# Reading a nanobody interface on chorismate mutase

The starting design was a 119-residue nanobody modelled against chorismate mutase from a Thermoleophilia bacterium. No experimental measurements were used, so every structure and binding effect here is a computational prediction.

Target sequence: MSSGQGIKCRGVRGATVASANTSEAIRAAVTELVQALVEANGIDSDDVASAFFTTTPDLDAAFPAEGVRHMGWEYVPLLGAVELAKPGSLTSVIRVLLHWNTELGPREIQHKYLRGTDVLRTPGPGDTPQ

Starting nanobody: QVKLQESGGGLVQPGGSLRLSCASSVPVSSLFVMGWYRQAPGKQRELVAGILNDGSTRYADSVKGRFTISRDDAKNTVFLQMNSLTTEDTAVYYCNALEQLPKGAEEYWGQGTQVTVSS

Here is the predicted structure of the unmutated complex.
């Protein structure tokens, strides 16, 4: 089915890794990731209802939201959290979930997984497992 | 510094097979994930297949059932077996690895190997 008419809130996902646990590396990784999402989807920050950032526990040198402060996102509600430390999982990971008001359907959303994190992508509805 | 070297590319007819190899300068068990990306002329680089250090695998929808990623820890090598090739598979194939270090994570790329499927 093609996307429906009208504006709906869509989830836009992304992930990347930080090269180091420093405020500079964390902010740079977040800026790069969010810019990739903005460019791929044509996102206007006025249409972003909220942005949630998570990090693995080893990334504690900065709040991830600091990476979007100078991108014109001053009115976007932002939340950061630490994700569960499942043993054996990749560390140094930053994830984002945007809630974006758009006319695009869920299959038209471009999720971005940078710096080798593509393998961390959770299959969405309709994806073939494995 | 991790060095990745691809081999096994070449010219093949539609319906044919190729096996790509990616040799790593460090134990592949020390790399969180290794994988293959490809870039066709005029297109963006895309993930083809990945294998995590726990042995689990991921595939792009366009290659599922035709391509198989595997690794040989003793040879420090990851393989991509490509079967039932079509002209749409023509691209430069790049090996990729994500290394996890205490200080942070680092991504590495090989130089690429050309795969050409010609009718």
């Amino acid at each position: 089915m093609s996307s429906g008419q009208g504006i709906k809130c869509r989830g836009v996902r992304g992930a990347t890794v930080a090269s180091a646990n420093t405020s500079e590396a964390i902010r740079a990784a977040v800026t790069e990731l969010v810019q990739a999402l903005v460019e791929a989807n044509g996102i206007d920050s006025d249409d972003v209802a909220s942005a949630f950032f998570t990090t693995t526990p080893d990334l504690d040198a900065a709040f991830p939201a600091e990476g979007v402060r100078h991108m014109g996102w001053e009115y976007v509600p932002l939340l950061g959290a630490v994700e569960l430390a499942k043993p054996g999982s990749l560390t140094s990971v930053i994830r984002v979930l945007l809630h974006w008001n758009t006319e695009l359907g869920p299959r038209e959303i471009q999720h971005k997984y940078l710096r080798g994190t593509d393998v961390l992508r959770t299959p969405g509805p309709g994806d073939t497992p494995q | 510094q991790v060095k990745l070297q691809e081999s096994g590319g070449g010219l093949v007819q539609p319906g044919g097979s190729l096996r790509l190899s990616c040799a790593s300068s460090v134990p592949v068990s020390s790399l969180f994930v290794m994988g293959w990306y490809r870039q066709a002329p005029g297109k963006q680089r895309e993930l083809v297949a990945g294998i995590l250090n726990d042995g689990s695998t991921r595939y792009a929808d366009s290659v599922k059932g035709r391509f198989t990623i595997s690794r040989d820890d003793a040879k420090n090598t990851v393989f991509l077996q490509m079967n039932s090739l079509t002209t749409e598979d023509t691209a430069v194939y790049y090996c990729n690895a994500l290394e996890q270090l205490p200080k942070g994570a680092e991504e590495y790329w090989g130089q690429g190997t050309q795969v050409t499927v010609s009718s």

Numbering runs sequentially along each chain and follows no antibody scheme. The nanobody's CDR3 lay across the target's Val17, Ala18, Asn21, Leu90 and Thr91 and reached Arg115 and Gly116, while CDR1 touched Ser89 and Leu90. Framework residues met the target's helical Asp118, and CDR1 and CDR2 surrounded the neighbouring Val119. Each mutant was made from, and compared with, the best design so far, called the parent sequence.

## CDR3 beside the target's Val17 and Leu90

Q100A shortened a CDR3 glutamine that rested on the target's Leu90 and Thr91 and hydrogen-bonded to both the side chain and backbone of Thr91. Relative to the parent sequence, predicted binding deteriorated. The mutant could not be placed reliably, probably because a methyl group has neither glutamine's reach nor its hydrogen-bonding amide.

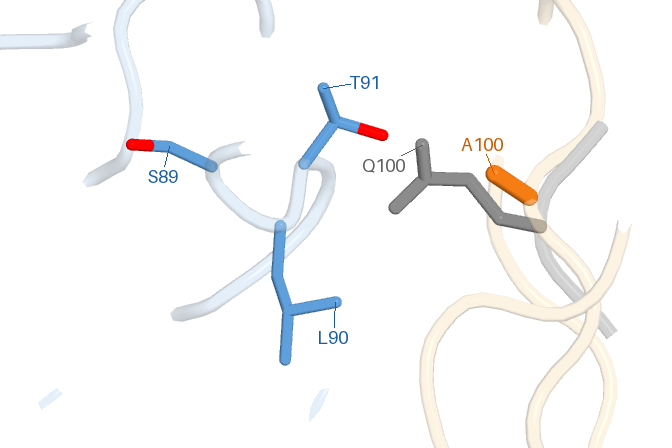
Q100A is shown with the old side chain in gray, the new one in orange and the target's Ser89, Leu90 and Thr91 in blue. Each close-up shows one of several predicted models, with close polar atoms joined by dashes; the text counts only contacts that most of the models share.

A105D replaced a CDR3 alanine that touched the target's Val17 and made a backbone-to-backbone hydrogen bond with Ala18. In terms of predicted binding, this was a step backward. No dependable pose emerged, and a likely reason is the cost of stripping water from a carboxylate beside a nonpolar valine.

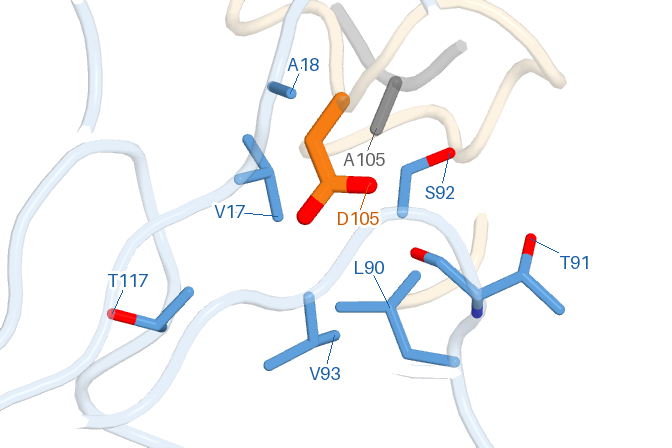
A105D is laid onto the earlier design's pose, near the target's Val17, Ala18, Leu90 and Ser92.

A105S added just a hydroxyl to the same alanine facing the target's Val17. This mutant's computed affinity sank below that of the parent sequence. Its placement was also uncertain, suggesting that even a small, uncharged polar group suited this spot poorly.

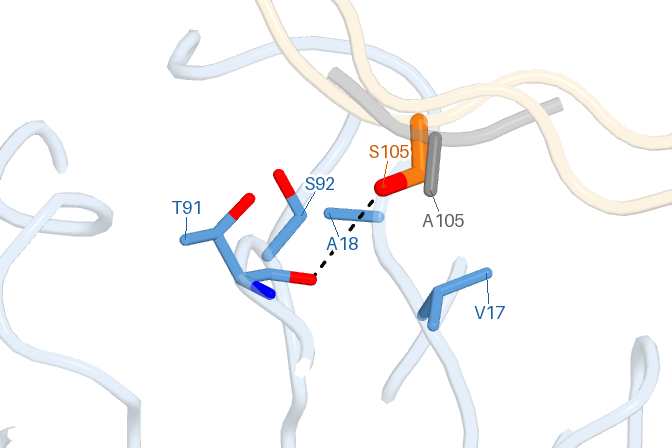
A105S is shown with the target's Val17, Ala18, Thr91 and Ser92.

G104L put a large side chain on the adjacent CDR3 glycine, which only grazed the target's Ala18, Ser19, Ala20 and Ser92. Here, modelled binding suffered. The complex had no well-defined arrangement. Glycine takes little room and permits unusual backbone angles, and the loop may have needed either property.

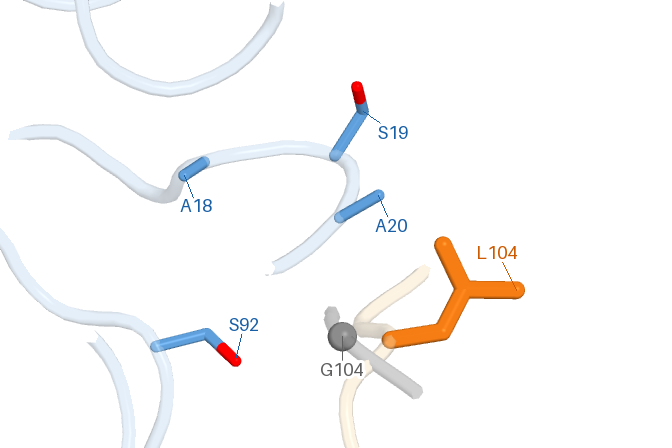
G104L is shown with the target's Ala18, Ser19, Ala20 and Ser92.

E99R+A105V reversed the charge of a CDR3 residue with no lasting target contact and enlarged the alanine beside the target's Val17. Predicted binding improved greatly, and this mutant became the parent sequence. Arg99 made no lasting contact either, but Val105 kept the backbone bond to Ala18 and packed against the target's Val17, Leu90 and Ser92.

Elsewhere, the binder's Ser56 and Thr57 engaged the target's Thr128, Leu98 left Val17 and Leu90, and Gln100 lost its bond to the Thr91 side chain. Valine plausibly filled a nonpolar hollow better than alanine, although the two substitutions could not be credited separately.

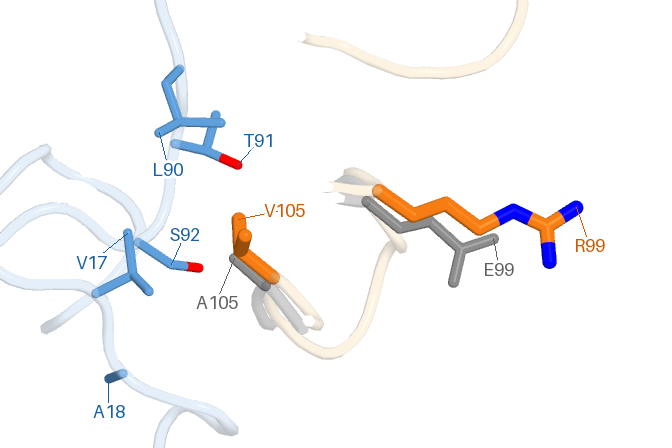
E99R+A105V is shown with the target's Val17, Ala18, Leu90, Thr91 and Ser92.

## CDR2, CDR1 and their surroundings

T57Q changed a CDR2 threonine whose backbone hydrogen-bonded to the target's Thr128. In terms of expected binding, the mutant fell behind the parent sequence. Gln57 held no steady contact, and its CDR2 neighbours lost their packing on the target's Val119, Asp127 and Thr128, though framework Leu47 gained Val119. Because the lost bonds came from the backbone, threonine's branched side chain may have helped by keeping the chain extended.

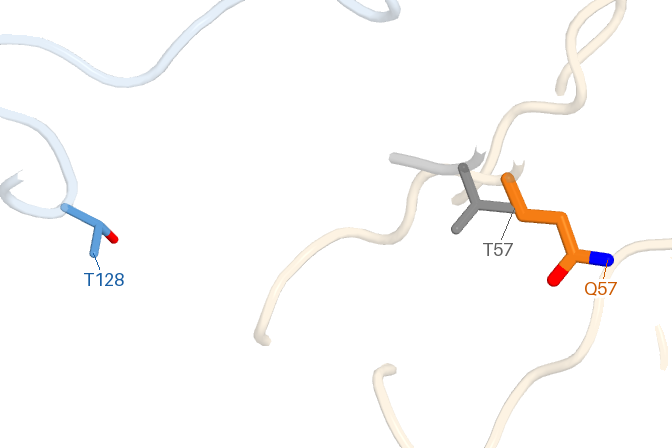
T57Q is shown with the target's Thr128.

S56Y+G104A enlarged both the CDR2 serine resting on the target's Thr128 and the CDR3 glycine brushing Ala18, Ser19 and Ser92. The mutant's affinity was predicted to drop. The nanobody shifted, leaving Tyr56 only skimming the target's Val119 and Ala104 skimming Ser19. The binder's Leu47 and Arg58 gained packing, but hydrogen bonds to the target's Thr128 and Val119 disappeared. Added bulk at either position could have been responsible.

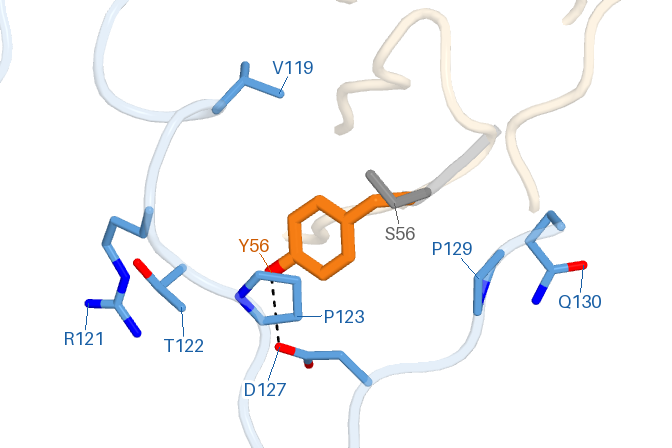
S56Y is shown with target residues including Val119, Arg121, Asp127 and Gln130.

F32I removed a CDR1 aromatic ring that lay against the target's Ser89 and Leu90. Computed binding suffered. Ile32 kept only Leu90, the binder's Tyr37 stopped packing on Asp118, and Val105 lost its backbone bond to Ala18, despite new contacts from Arg58 to the target's Arg121 and Gln130. The broad ring probably covered this loop in a way that a branched aliphatic group could not.

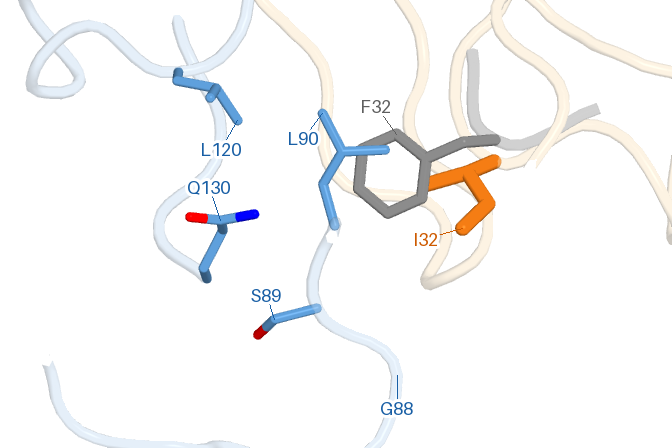
F32I is shown with the target's Gly88, Ser89, Leu90 and Leu120.

D54T+Q100T replaced a CDR2 aspartate that hardly reached the target's Gln130, along with the glutamine lying on Leu90 and bonded to the Thr91 backbone. Relative to the parent sequence, predicted binding deteriorated sharply. No reliable pose was found. Threonine may have been too short at position 100, as alanine seemed to be, but the change at 54 could also have contributed.

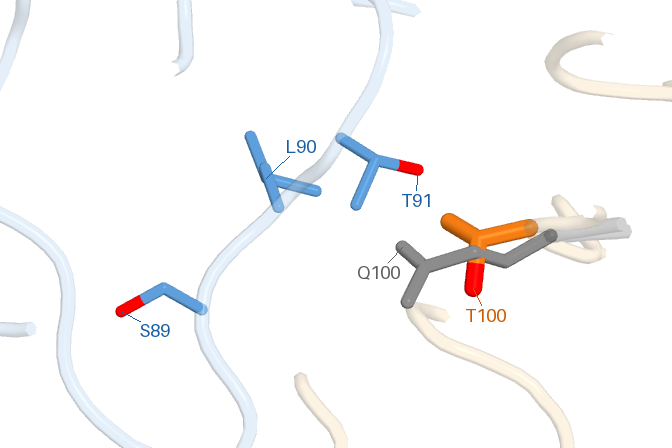
Q100T is shown with the target's Ser89, Leu90 and Thr91.

D54I changed only that aspartate near the target's Gln130. In terms of modelled binding, it was a large step backward, again with no settled placement. So faint a contact does not explain the result. Aspartate often stabilizes turns, which the branched isoleucine and threonine support less well, so the shape of CDR2 may have been at stake.

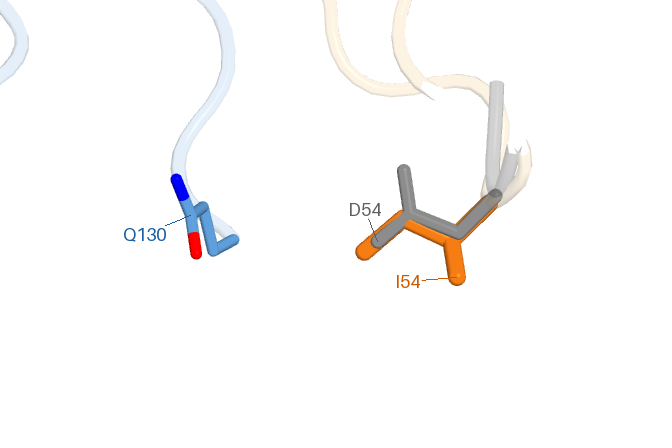
D54I is shown with the target's Gln130.

## CDR3 from the target's Arg115 to Thr91

E107S shortened and neutralized a CDR3 glutamate that packed on the target's Arg115 and hydrogen-bonded to the Gly116 backbone. This mutant's predicted affinity rose far above that of the parent sequence, which it replaced. Ser107 still packed on Arg115 and now bonded to its backbone. In the framework, Tyr37 gained packing and a hydrogen bond at the target's Gly116, and Leu47 reached Val119.

The smaller residue may have let the framework settle closer. CDR2 gave up contacts with the target's Val119 and Thr128, so these were evidently not indispensable. Nor was a negative charge required beside the target's arginine.

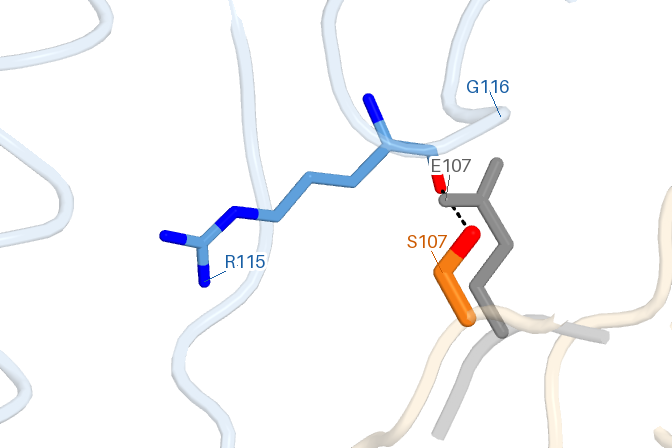
E107S is shown with the target's Arg115 and Gly116.

S107G removed the new serine side chain from its place against the target's Arg115. Expected binding suffered badly. Gly107 kept no persistent contact, suggesting that this position needed a side chain able to touch and hydrogen-bond to the target. Glycine's flexibility may have added to the cost.

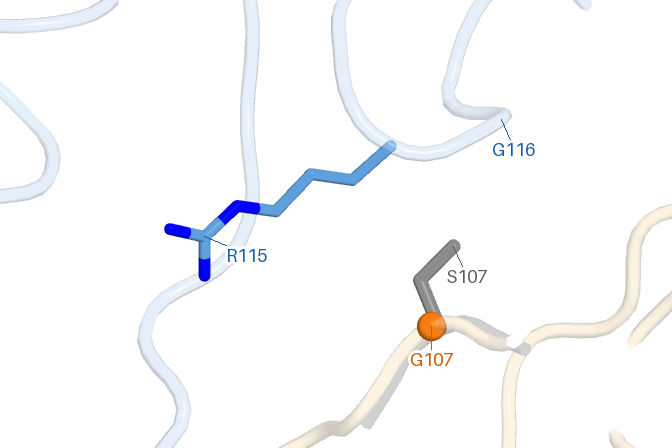
S107G is shown with the target's Arg115 and Gly116.

Q100N+V105M shortened the glutamine bonded to the target's Thr91 and lengthened the valine seated among Val17, Leu90 and Ser92. Predicted binding deteriorated steeply, and the complex could not be modelled with confidence. Asparagine may have fallen short of Thr91, methionine may have overfilled the hollow, or both.

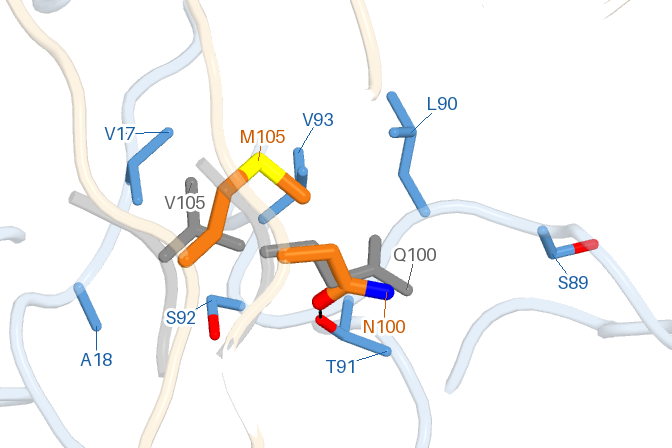
Q100N+V105M is shown with target residues including Val17, Ala18, Leu90, Thr91 and Ser92.

P102E+V105A replaced a CDR3 proline that had no steady contact and returned the valine touching the target's Val17, Leu90 and Ser92 to alanine. In terms of computed binding, this was a setback. Glu102 found no partner, while Ala105 retained only Val17 and the backbone bond to Ala18. The binder's Leu98 returned to Val17 and Leu90 and Gly104 bonded to Ser92, but Tyr37 lost its packing on Gly116. The result fitted a preference for valine, though losing proline's rigidity could also have mattered.

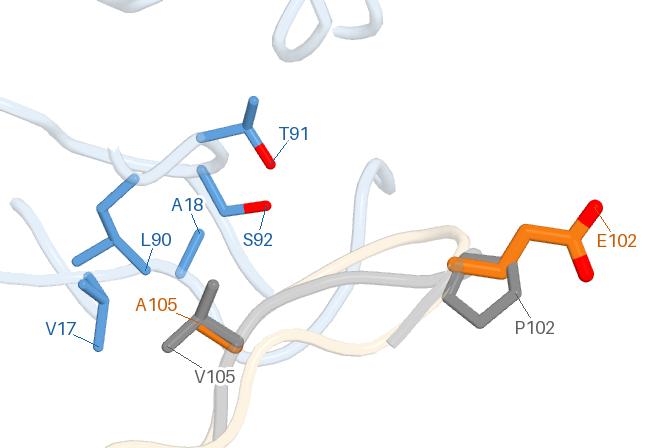
P102E+V105A is shown with the target's Val17, Ala18, Leu90, Thr91 and Ser92.

## Around the target's Val119 and Leu90

V33A+M34V trimmed two CDR1 residues, a valine packed on the target's Val119 and a methionine with no sustained target contact. The mutant's predicted affinity rose, making it the new parent sequence. Ala33 barely reached Val119, Val34 remained out of contact, and the binder's Tyr37 lost its packing on Gly116. These contacts do not explain the gain. Position 34 usually points into a nanobody's core, so an internal adjustment was one possibility.

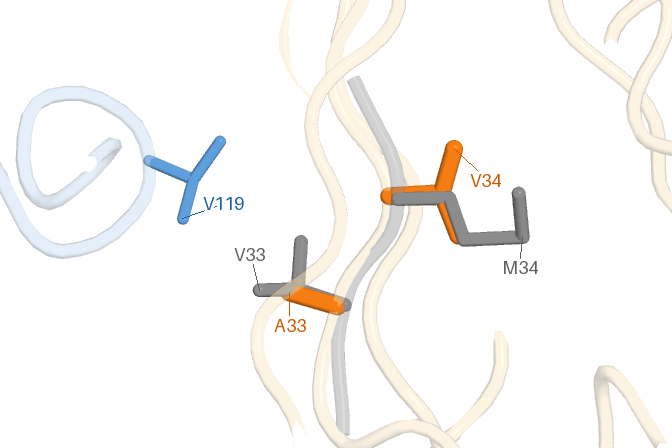
V33A+M34V is shown with the target's Val119.

G50F+V105T added a ring to a CDR2 glycine that grazed the target's Val119 and made the valine beside Val17, Leu90 and Ser92 more polar. Modelled binding suffered. Phe50 packed on Val119, while the binder's Leu47 lost that contact and Leu98 moved from Gly116 to Leu90. Thr105 kept Val17 and Ala18 and bonded to the Thr91 backbone, but it no longer packed on Leu90 or Ser92, and Gln100 lost its own bond to Thr91. The new contacts seem to have displaced existing ones, and neither substitution could be blamed alone.

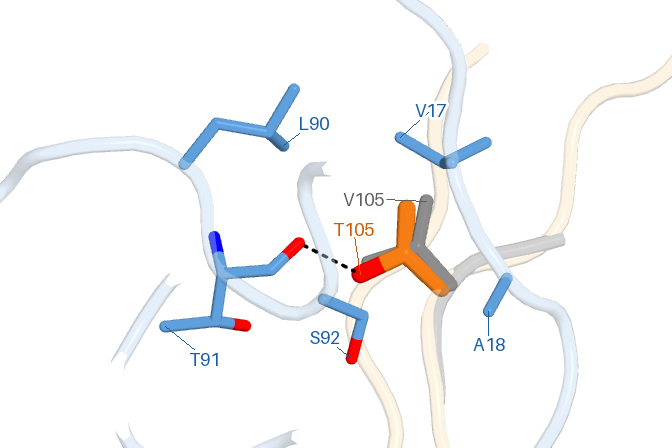
V105T is shown with the target's Val17, Ala18, Leu90, Thr91 and Ser92.

F32I+V105N replaced the ring on the target's Ser89 and Leu90 and put an amide in place of the valine facing Val17, Leu90 and Ser92. Relative to the parent sequence, predicted binding deteriorated severely, and no credible pose remained. F32I had already been unfavorable alone, and asparagine probably added the penalty of a polar group in nonpolar surroundings.

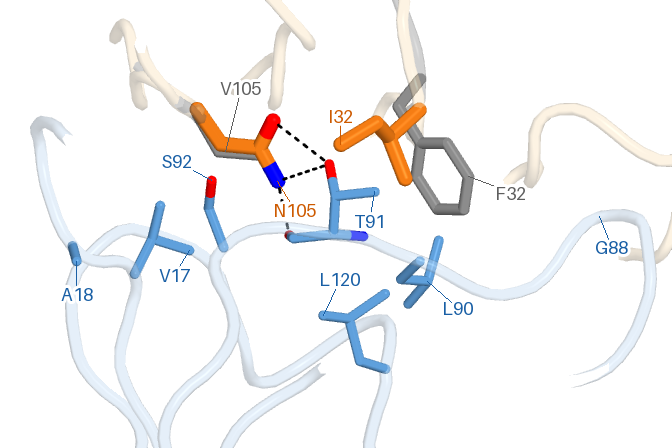
F32I+V105N is shown with target residues including Val17, Ala18, Gly88, Leu90 and Ser92.

## What the target wants from a binder

The best design overall carried V33A+M34V+E99R+A105V+E107S. It was predicted to bind far better than the starting design, with a confidently modelled interface.

Final nanobody: QVKLQESGGGLVQPGGSLRLSCASSVPVSSLFAVGWYRQAPGKQRELVAGILNDGSTRYADSVKGRFTISRDDAKNTVFLQMNSLTTEDTAVYYCNALRQLPKGVESYWGQGTQVTVSS

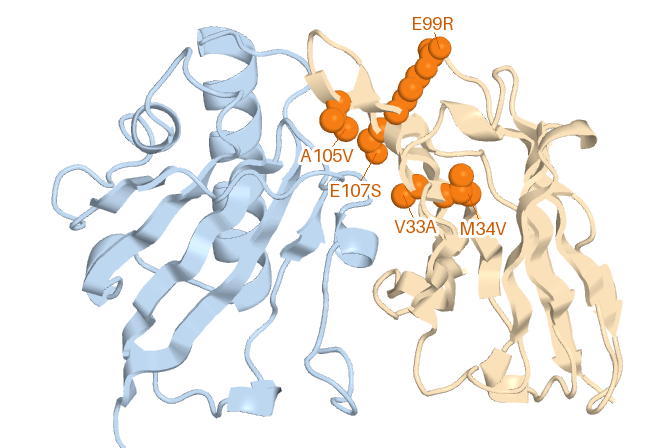
The whole final complex is shown with the target in pale blue, the binder in pale orange and the side chains that differ from the start as orange spheres.

The predictions favored a compact, branched, nonpolar side chain at binder position 105, with valine touching the target's Val17, Leu90 and Ser92 while its backbone paired with Ala18. They favored an aromatic ring at 32 over the target's Ser89 and Leu90, the long amide of glutamine at 100 reaching Thr91, and a small hydroxyl side chain at 107 against the Arg115 backbone.

Other binder residues completed the interface without being varied. Tyr37 hydrogen-bonded to the target's Gly116 and Asp118, Leu47 and Leu52 covered Val119, Leu98 rested on Gly116, and the backbone of Lys103 paired with Asn21.

The predictions argued against polar or charged groups at binder position 105, shorter side chains at 100, added bulk at Gly104, glycine at 107, and replacing Asp54 with a branched residue. Methionine at 105 and aromatic rings at 50 or 56 also appeared only in less favorable mutants, though always alongside another substitution.